# Side-chain swaps in an antibody Fv against a Vagococcus DUF2187 protein

The starting design is an antibody Fv that meets its target, a DUF2187 domain-containing protein from Vagococcus, through the heavy-chain CDRs.

Target: MFRPTKKAVSEEGVAFTPETPVTFVHDGEVESGTVFKQLTNSAIIEIDETEDNDNLMFQSEGKLVVSYDDLHIKKD

Starting Fv: VH: EVQLVQSGAEVKKPGESLRISCKGSGYNFTLDQISWVRQMPGKGLEWMGRIYPIDDETNYSPSFQGHVTLSADKSISTAYLQWSSLKASDTAIYYCARFYETKRFLHASWGQGTLVTVSS VL: DIQMTQSPSSLSASVGDRVTITCRASQSVGNYLNWYQQKPGKAPKLLIYASSSLSSGVPSRFSGRLSGTDFTLTISSLQPEDFATYYCQQIGYKSWTFGQGTKVEIK

The two are predicted to dock like this:
């Protein structure tokens, strides 16, 4: 009897644990945020609000699914 | 505005199966969890579990593990609570609730509740 | 696992009274504690999240505080619309838990 509980995170996604600060490109602009939930090959990102991204924040309701291939851990 | 609309009241007999529904609108249904909460007549609130519709991840309260099944259909923005065999002790109001959390705030939106009555 | 012990189970009060309800967690939940108001026949309404943050549209007479594992909800001047049942809820762990509730009745 098969009883799956949840899908495994891919190798690329292991480093992107919840609350990890990240950057990604959306519509040609660099955006930043934090990981909300890991999926298999992507994560739900809570987007940081800026002066310049009101349209994105409105349309996305502040969250976006982003492939791990397009995510980078935010560095100062 | 966020709305959660639940299916109507049910009158069932012990041993019957049942699935009740919770349809969400006014937000991106797939990105947030839906929790289910039981309230027995004259009693307090009990958290039953949650589902994340985007990947069907479920987490059950230990008290409800194995007794109910949570599921979702993203294509119609609907979450389900299901029993394979009802008992008289399942008589209660069942609420669904959406929890949306950001760094700045939390919103909790509740359905209107579904009364389930199980009697001989 | 996490028990939320809410007190008192009921209280009687008059309009204008200061009302305090407490909730104690059996172990640390940080500030991951919500307060809800529920009126008969209605779904619960979120009042406070993160132990002390007011939900949108909630009057400022409601406040929340934490000290360790002790949480309080205070209504500084009780209004007629505040007669209801109040619940705390911890969300600091995978399994969420409600307190058993406090019914606030008119004296």
């Amino acid at each position: 009897m098969f009883r799956p509980t949840k899908k495994a995170v891919s190798e690329e996604g292991v480093a992107f644990t919840p609350e990890t600060p990240v950057t990604f490109v959306h519509d040609g602009e660099v955006e930043s945020g934090t990981v909300f939930k890991q999926l298999t090959n992507s994560a739900i990102i809570e987007i940081d609000e800026t002066e310049d991204n009101d349209n994105l924040m409105f349309q996305s309701e502040g969250k976006l699914v982003v492939s791990y291939d397009d995510l980078h851990i935010k560095k100062d | 505005e966020v709305q959660l609309v639940q299916s109507g009241a049910e009158v069932k007999k012990p041993g019957e199966s049942l699935r009740i529904s919770c349809k969400g609108s006014g937000y991106n249904f797939t990105l947030d969890q839906i929790s289910w909460v039981r309230q027995m007549p004259g009693k307090g609130l009990e958290w039953m579990g949650r589902i994340y519709p985007i990947d069907d991840e479920t987490n059950y309260s230990p008290s409800f593990q194995g007794h109910v099944t949570l599921s979702a259909d993203k294509s119609i923005s609907t979450a389900y609570l299901q029993w394979s065999s009802l008992k008289a002790s399942d008589t209660a109001i069942y609420y669904c609730a959406r929890f949306y959390e950001t760094k700045r705030f939390l919103h909790a939106s509740w359905g209107q509740g579904t009364l389930v009555t199980v009697s001989s | 696992d996490i028990q939320m012990t809410q007190s008192p189970s009921s209280l009687s009060a008059s309009v204008g009274d200061r009302v305090t309800i407490t909730c104690r967690a059996s172990q640390s939940v940080g500030n991951y504690l919500n307060w809800y108001q529920q009126k008969p026949g209605k779904a619960p309404k979120l009042l406070i999240y993160a132990s002390s943050s007011l939900s949108s549209g909630v009057p400022s007479r409601f406040s929340g505080r934490l000290s360790g594992t002790d949480f309080t909800l205070t209504i500084s001047s009780l209004q007629p619309e505040d007669f209801a049942t109040y619940y705390c809820q911890q969300i600091g762990y995978k399994s969420w838990t409600f307190g058993q509730g406090t019914k606030v009745e008119i004296k």

H: and L: mark heavy- and light-chain residues, numbered sequentially along each chain; unprefixed residues are the target's. All structures and outcomes here are model predictions, unverified by experiment.

CDR-H1 lies against Ile44, Glu61 and Lys63. CDR-H2 covers Leu39 and Ile44 and offers acidic side chains to Lys37, while CDR-H3 reaches the acidic Glu46, Asp48 and Glu61. Each trial is compared with the template, the best design so far.

## Trial 1: H:Leu31Ala, H:Tyr100Asp, H:Lys103Asn

H:Leu31 packs against Ile44 and Lys63, H:Tyr100 hydrogen-bonds to Glu61's backbone, and H:Lys103 pairs with Asp48. The variant scores far below the template, with no reliable pose. Lost packing and a more negative CDR-H3 facing acidic residues could both contribute.

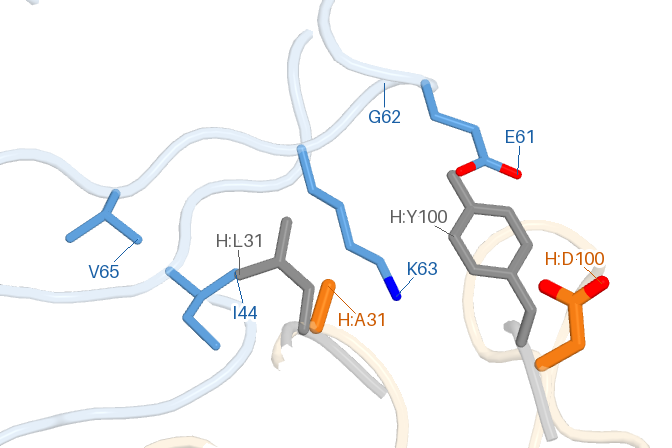
H:Leu31Ala and H:Tyr100Asp overlaid on the template pose near Ile44, Glu61 and Lys63, with old side chains gray, new ones orange and target residues blue. Here and below, any dashes link polar atoms that lie close in one sampled model; the text goes by what most predictions agree on, which may be fewer bonds.

## Trial 2: H:Glu57Arg, H:Glu101Asp

H:Glu57 forms a salt bridge with Lys37; H:Glu101 grazes Phe36, Glu46 and Lys63. Computed binding drops steeply, and placement becomes uncertain. Arginine may repel Lys37, though the shortened H:101 could matter too.

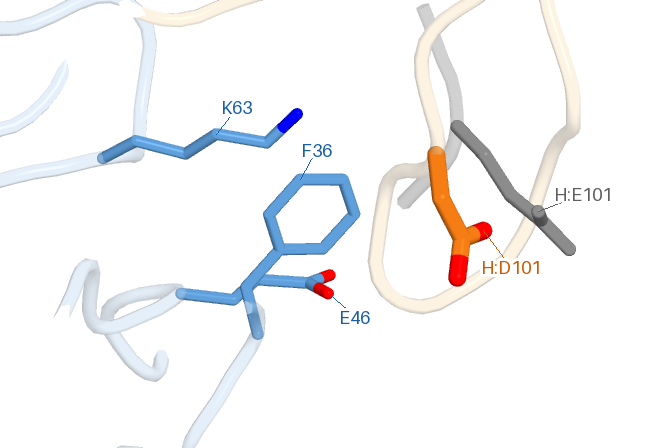
H:Glu101Asp overlaid on the template pose beside Phe36, Glu46 and Lys63.

## Trial 3: H:Lys103Ser, H:Arg104Tyr

Besides pairing with Asp48, H:Lys103 hydrogen-bonds through its backbone to Glu46. H:Arg104 only brushes Glu49. The pair is far inferior by the score and yields no trustworthy pose, plausibly because two positive charges vanish from beside an acidic stretch.

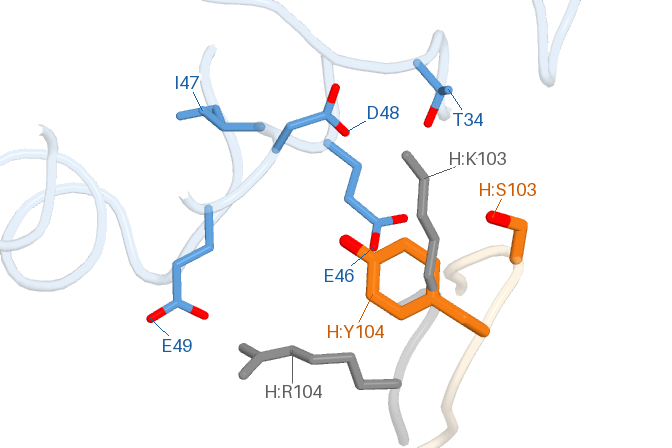
H:Lys103Ser and H:Arg104Tyr overlaid on the template pose near Glu46, Asp48 and Glu49.

## Trial 4: H:Asn28Asp, H:Leu31Tyr, H:Tyr100Asp

H:Asn28 and H:Tyr100 both hydrogen-bond to Glu61, and H:Leu31 rests on Ile44 and Lys63. The modelled interface deteriorates badly, leaving no dependable pose. The new carboxylates may repel Glu61, and tyrosine may crowd the leucine's site.

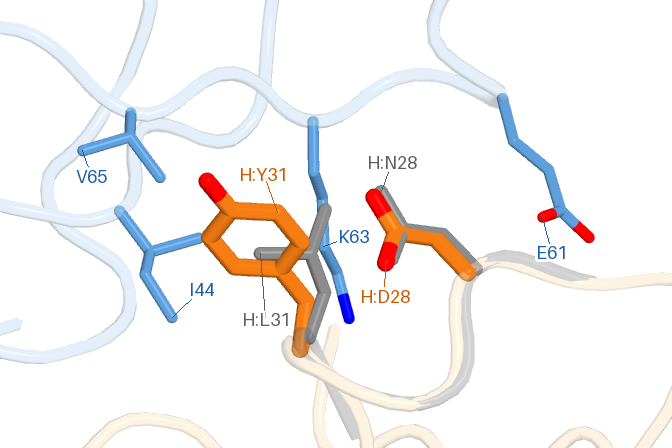
H:Leu31Tyr and H:Asn28Asp overlaid on the template pose near Ile44, Glu61 and Lys63.

## Trial 5: H:Leu31Phe, H:Asp55Pro, H:Lys103Arg

H:Leu31 touches Ile44 and Lys63, H:Asp55 pairs with Lys37 and touches Leu39, and H:Lys103 holds Glu46 and Asp48. This variant is predicted to bind much worse and cannot be placed confidently. Proline removes a charge partner and restricts the backbone, while phenylalanine adds bulk; either could be responsible.

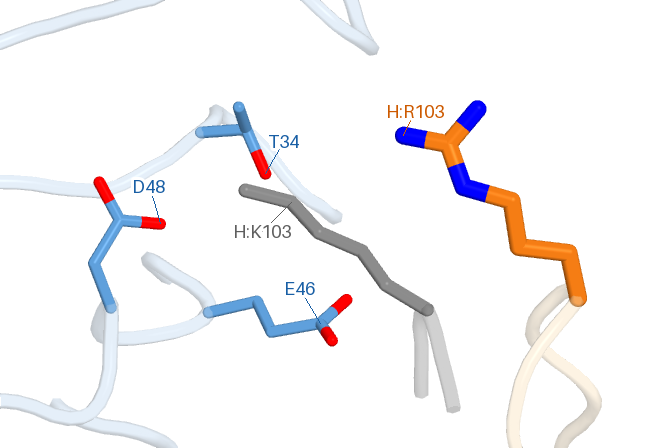
H:Lys103Arg overlaid on the template pose beside Thr34, Glu46 and Asp48.

## Trial 6: H:Asp56Ser

H:Asp56 has no lasting contact with the target. The score is essentially unchanged, so the template stays. Serine makes no steady contact either, suggesting that this CDR-H2 charge contributes little.

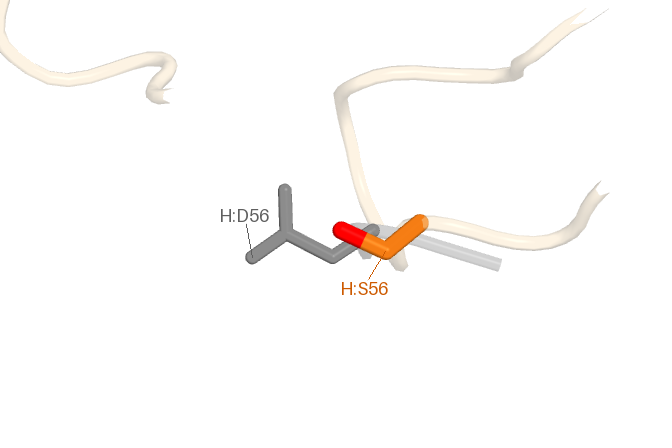
H:Asp56Ser, with no target residue near enough to draw.

## Trial 7: H:Asn28Ile, H:Tyr100Lys, H:Lys103Arg

H:Asn28 has a backbone hydrogen bond to Glu61, H:Tyr100 touches Glu61 and Lys63, and H:Lys103 engages Glu46 and Asp48. Computed binding goes up, and this becomes the template.

H:Ile28 packs against Ser60 and Glu61. H:Lys100 retains the hydrogen bond to Glu61's backbone and adds a salt bridge to its side chain. H:Arg103 lies along Glu46, keeping the backbone bond but not the Asp48 bridge. Extra packing and charge matching probably help, though no swap is isolated.

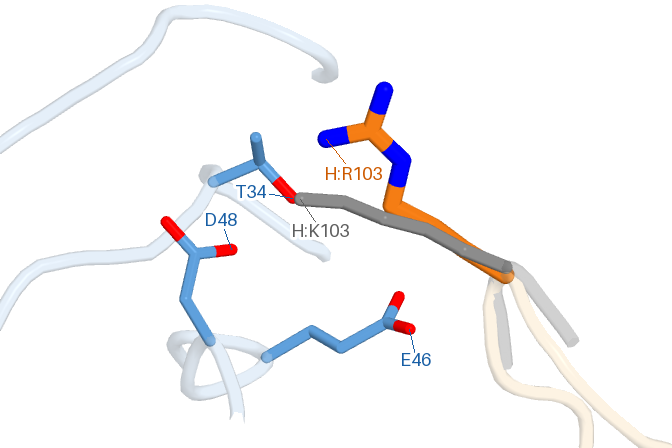
H:Lys103Arg beside Thr34, Glu46 and Asp48.

## Trial 8: H:Thr102Leu

H:Thr102 rests against Glu46. The modelled interface improves, and the swap is kept. Leucine spans Glu46 and Lys63, and H:Leu31 gains a backbone hydrogen bond to Lys63. Charged side chains have nonpolar stems, which the longer leucine probably covers better.

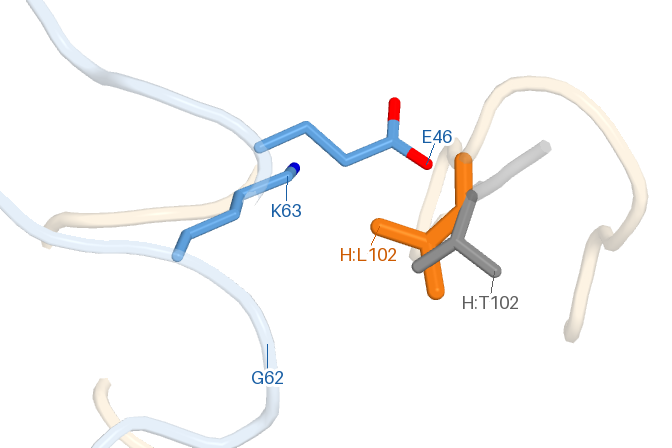
H:Thr102Leu beside Glu46, Gly62 and Lys63.

## Trial 9: H:Tyr52Leu, H:His107Ser, L:Tyr32Arg

H:Tyr52 now sits against Phe36 and Lys37; H:His107 and L:Tyr32 make no steady target contact. The variant scores above the template, and all three swaps carry forward.

H:Leu52 touches only Lys37, and the other two positions remain out of contact. H:Lys100 gains packing on Glu61, while H:Ile54 loses Ile44. These contacts do not clearly explain the gain.

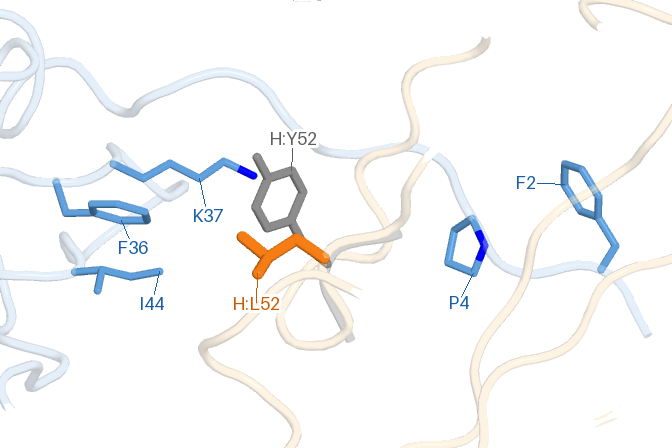
H:Tyr52Leu near Phe36, Lys37 and Ile44.

## Trial 10: H:Leu102Ile, H:Arg103Lys

H:Leu102 spans Glu46 and Lys63; H:Arg103 packs against Thr34 and Glu46. Conservative as they are, these swaps are far inferior by the score.

H:Ile102 trades Glu46 for Gly62, and H:Glu101 loses a backbone hydrogen bond to Lys63. This outcome comes despite H:Lys103 bonding to Thr34 and Asp48 and H:Lys100 regaining its Glu61 salt bridge. Isoleucine, branched near the backbone like threonine, may fit less well, but the lysine could share the blame.

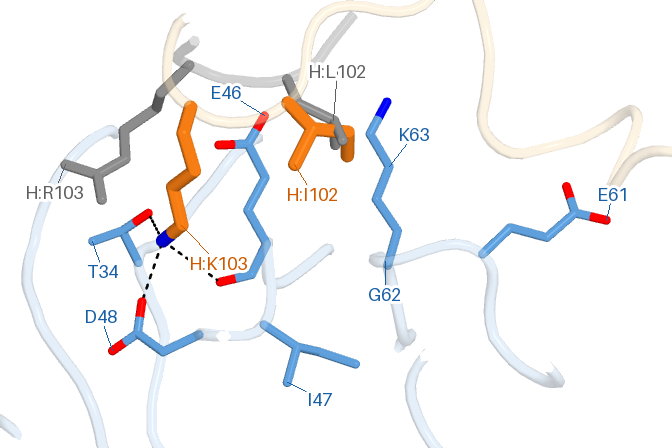
H:Leu102Ile and H:Arg103Lys near Thr34, Glu46, Asp48 and Lys63.

## Trial 11: H:Tyr27Phe

H:Tyr27 makes only glancing contact with Glu61. Computed binding goes down. Phenylalanine grazes Glu61 similarly, but H:Asp32 loses its salt bridge with Lys63, so the hydroxyl may help position CDR-H1.

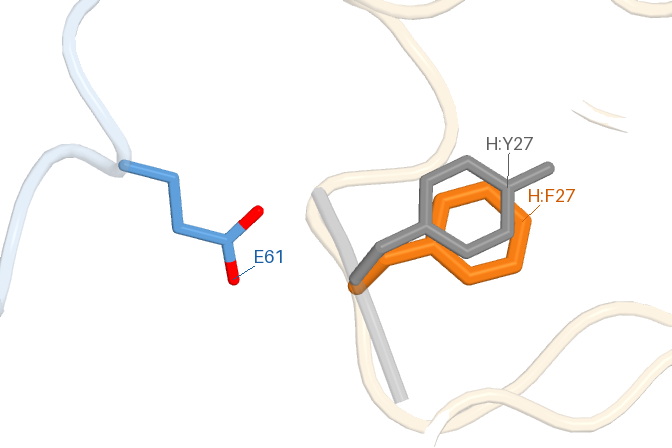
H:Tyr27Phe beside Glu61.

## Trial 12: H:Leu52Trp, H:Glu101Arg, H:Arg103Leu

H:Leu52 touches Lys37, H:Glu101 packs against Phe36 with a backbone bond to Lys63, and H:Arg103 covers Thr34 and Glu46. The variant scores far below the template and has no convincing pose. Tryptophan's bulk, a positive charge near Lys63 and a lost one near Glu46 are all possible causes.

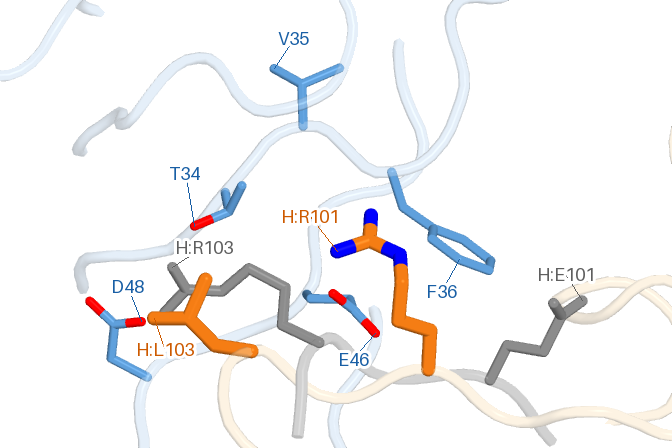
H:Arg103Leu and H:Glu101Arg overlaid on the template pose near Thr34, Phe36 and Glu46.

## Trial 13: H:Leu52Phe, H:Glu57Asp

H:Leu52 rests on Lys37, and H:Glu57 forms salt bridges with Lys6 and Lys37. The pair is predicted to bind better and enters the template.

H:Phe52 reaches Phe36 as well as Lys37, and H:Asp57 keeps the Lys37 bridge while packing against Lys6. H:Ile54 recovers Ile44, although H:Ile28 and H:Leu31 lose backbone hydrogen bonds. Closer CDR-H2 packing is a plausible reason.

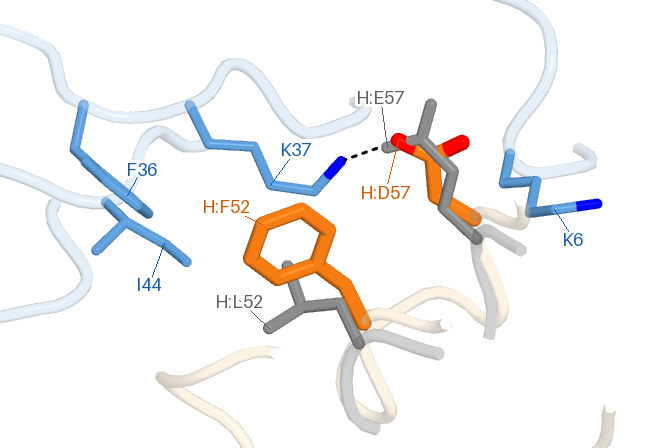
H:Leu52Phe and H:Glu57Asp near Lys6, Phe36, Lys37 and Ile44.

## Trial 14: H:Phe52Met, H:Asp57Glu, H:Arg103Ser

H:Phe52 covers Phe36 and Lys37, and H:Asp57 meets Lys6 and Lys37. H:Arg103 touches Thr34 and now forms salt bridges with Glu46 and Asp48. The modelled interface deteriorates sharply.

The pose shifts: H:Ser103 scarcely reaches Glu46, and H:Met52 and H:Glu101 both miss Phe36. H:Glu57 pairs with both lysines, as it did in the previous template, so losing the arginine is a likelier cause, though it is not tested alone.

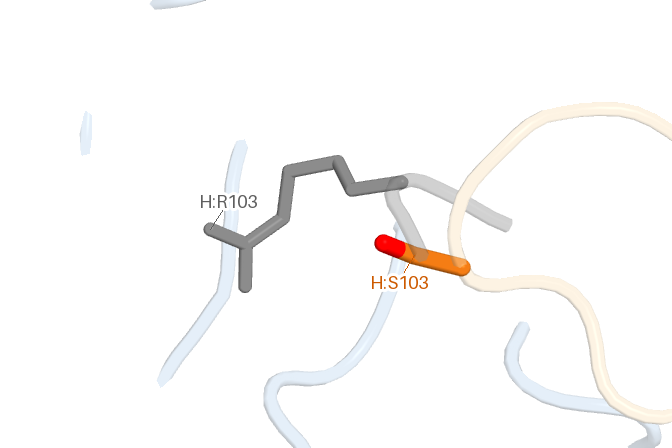
H:Arg103Ser with the old binder overlaid on the new pose and no target residue near enough to draw.

## Trial 15: H:Leu31Tyr, H:Phe52His, H:Glu101Ile

H:Leu31 lies against Ile44 and Lys63, while H:Phe52 and H:Glu101 both touch Phe36. Computed binding falls a long way, and no reliable pose emerges. A ring at H:31 may again be too large, but the other swaps also alter the polarity around Phe36.

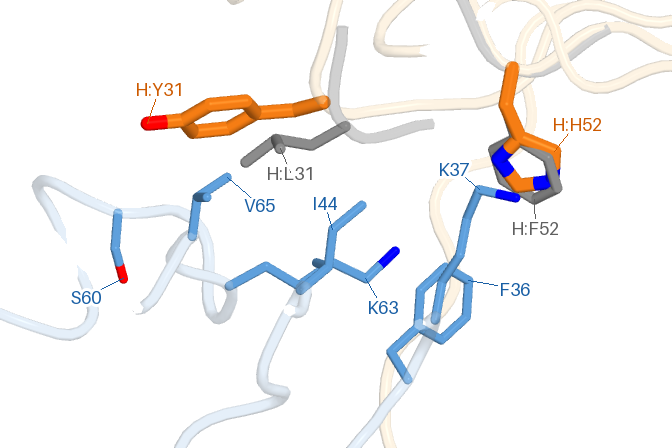
H:Leu31Tyr and H:Phe52His overlaid on the template pose near Phe36, Lys37, Ile44 and Lys63.

## Trial 16: H:Asp32Glu, H:Lys100Tyr

H:Asp32 pairs with Lys63, and H:Lys100 by now only skims Glu61. The variant is inferior by the score.

H:Glu32 keeps the salt bridge, and H:Tyr100 hydrogen-bonds to Glu61's backbone. However, H:Arg98 loses its Glu61 salt bridge, H:Glu101 leaves Phe36 and H:Arg103 leaves Thr34. The larger side chains may nudge CDR-H3 out of place.

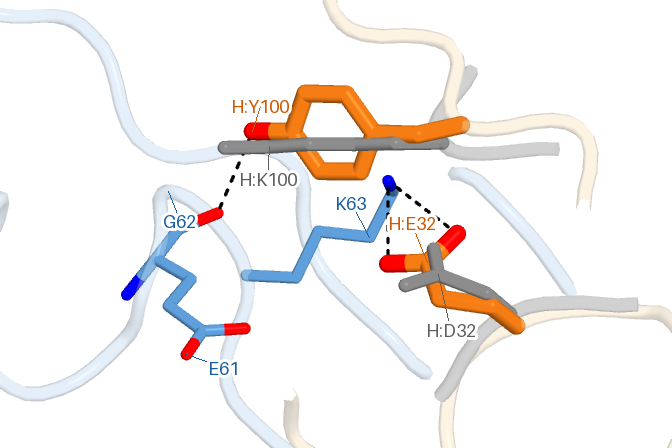
H:Lys100Tyr and H:Asp32Glu near Glu61, Gly62 and Lys63.

## What this target wants

The best design comes from trial 13 and scores far above the start, with a confidently predicted interface. It carries H:Asn28Ile, H:Tyr52Phe, H:Glu57Asp, H:Tyr100Lys, H:Thr102Leu, H:Lys103Arg, H:His107Ser and L:Tyr32Arg.

Final Fv: VH: EVQLVQSGAEVKKPGESLRISCKGSGYIFTLDQISWVRQMPGKGLEWMGRIFPIDDDTNYSPSFQGHVTLSADKSISTAYLQWSSLKASDTAIYYCARFKELRRFLSASWGQGTLVTVSS VL: DIQMTQSPSSLSASVGDRVTITCRASQSVGNRLNWYQQKPGKAPKLLIYASSSLSSGVPSRFSGRLSGTDFTLTISSLQPEDFATYYCQQIGYKSWTFGQGTKVEIK

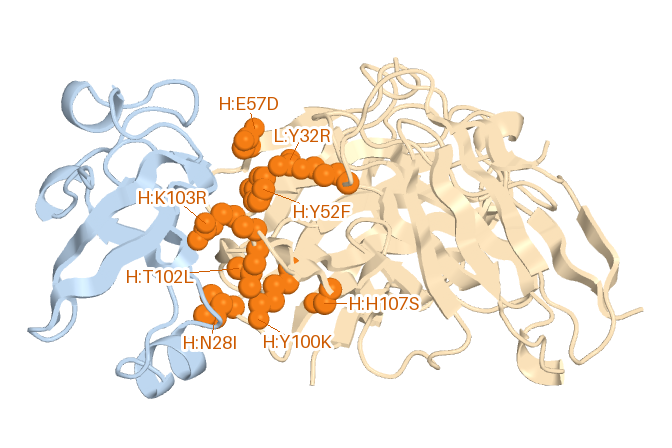
The final complex, with the target pale blue, the binder pale orange and side chains that differ from the start as orange spheres.

The predictions favor matching charge patch by patch: aspartates at H:55 and H:57 for Lys37 and at H:32 for Lys63, and arginines at H:98 for Glu61 and H:103 for Glu46 and Asp48.

Between these, they favor moderately sized nonpolar side chains. Leucine at H:102, across Glu46 and Lys63, is the only gain traced to a single swap. H:Leu31 and H:Ile54 cover Ile44, H:Phe52 covers Phe36 and Lys37, and H:Ile28 meets Ser60 and Glu61. H:Glu101 adds packing on Phe36 and a backbone bond to Lys63, and H:Tyr27 appears to provide indirect support.

The predictions argue against removing that tyrosine's hydroxyl. With less certainty, since the evidence comes from combined swaps, they also disfavor alanine or aromatics at H:31, acids near Glu61, a positive charge facing Lys37, replacing H:Glu101, and neutral side chains at H:103.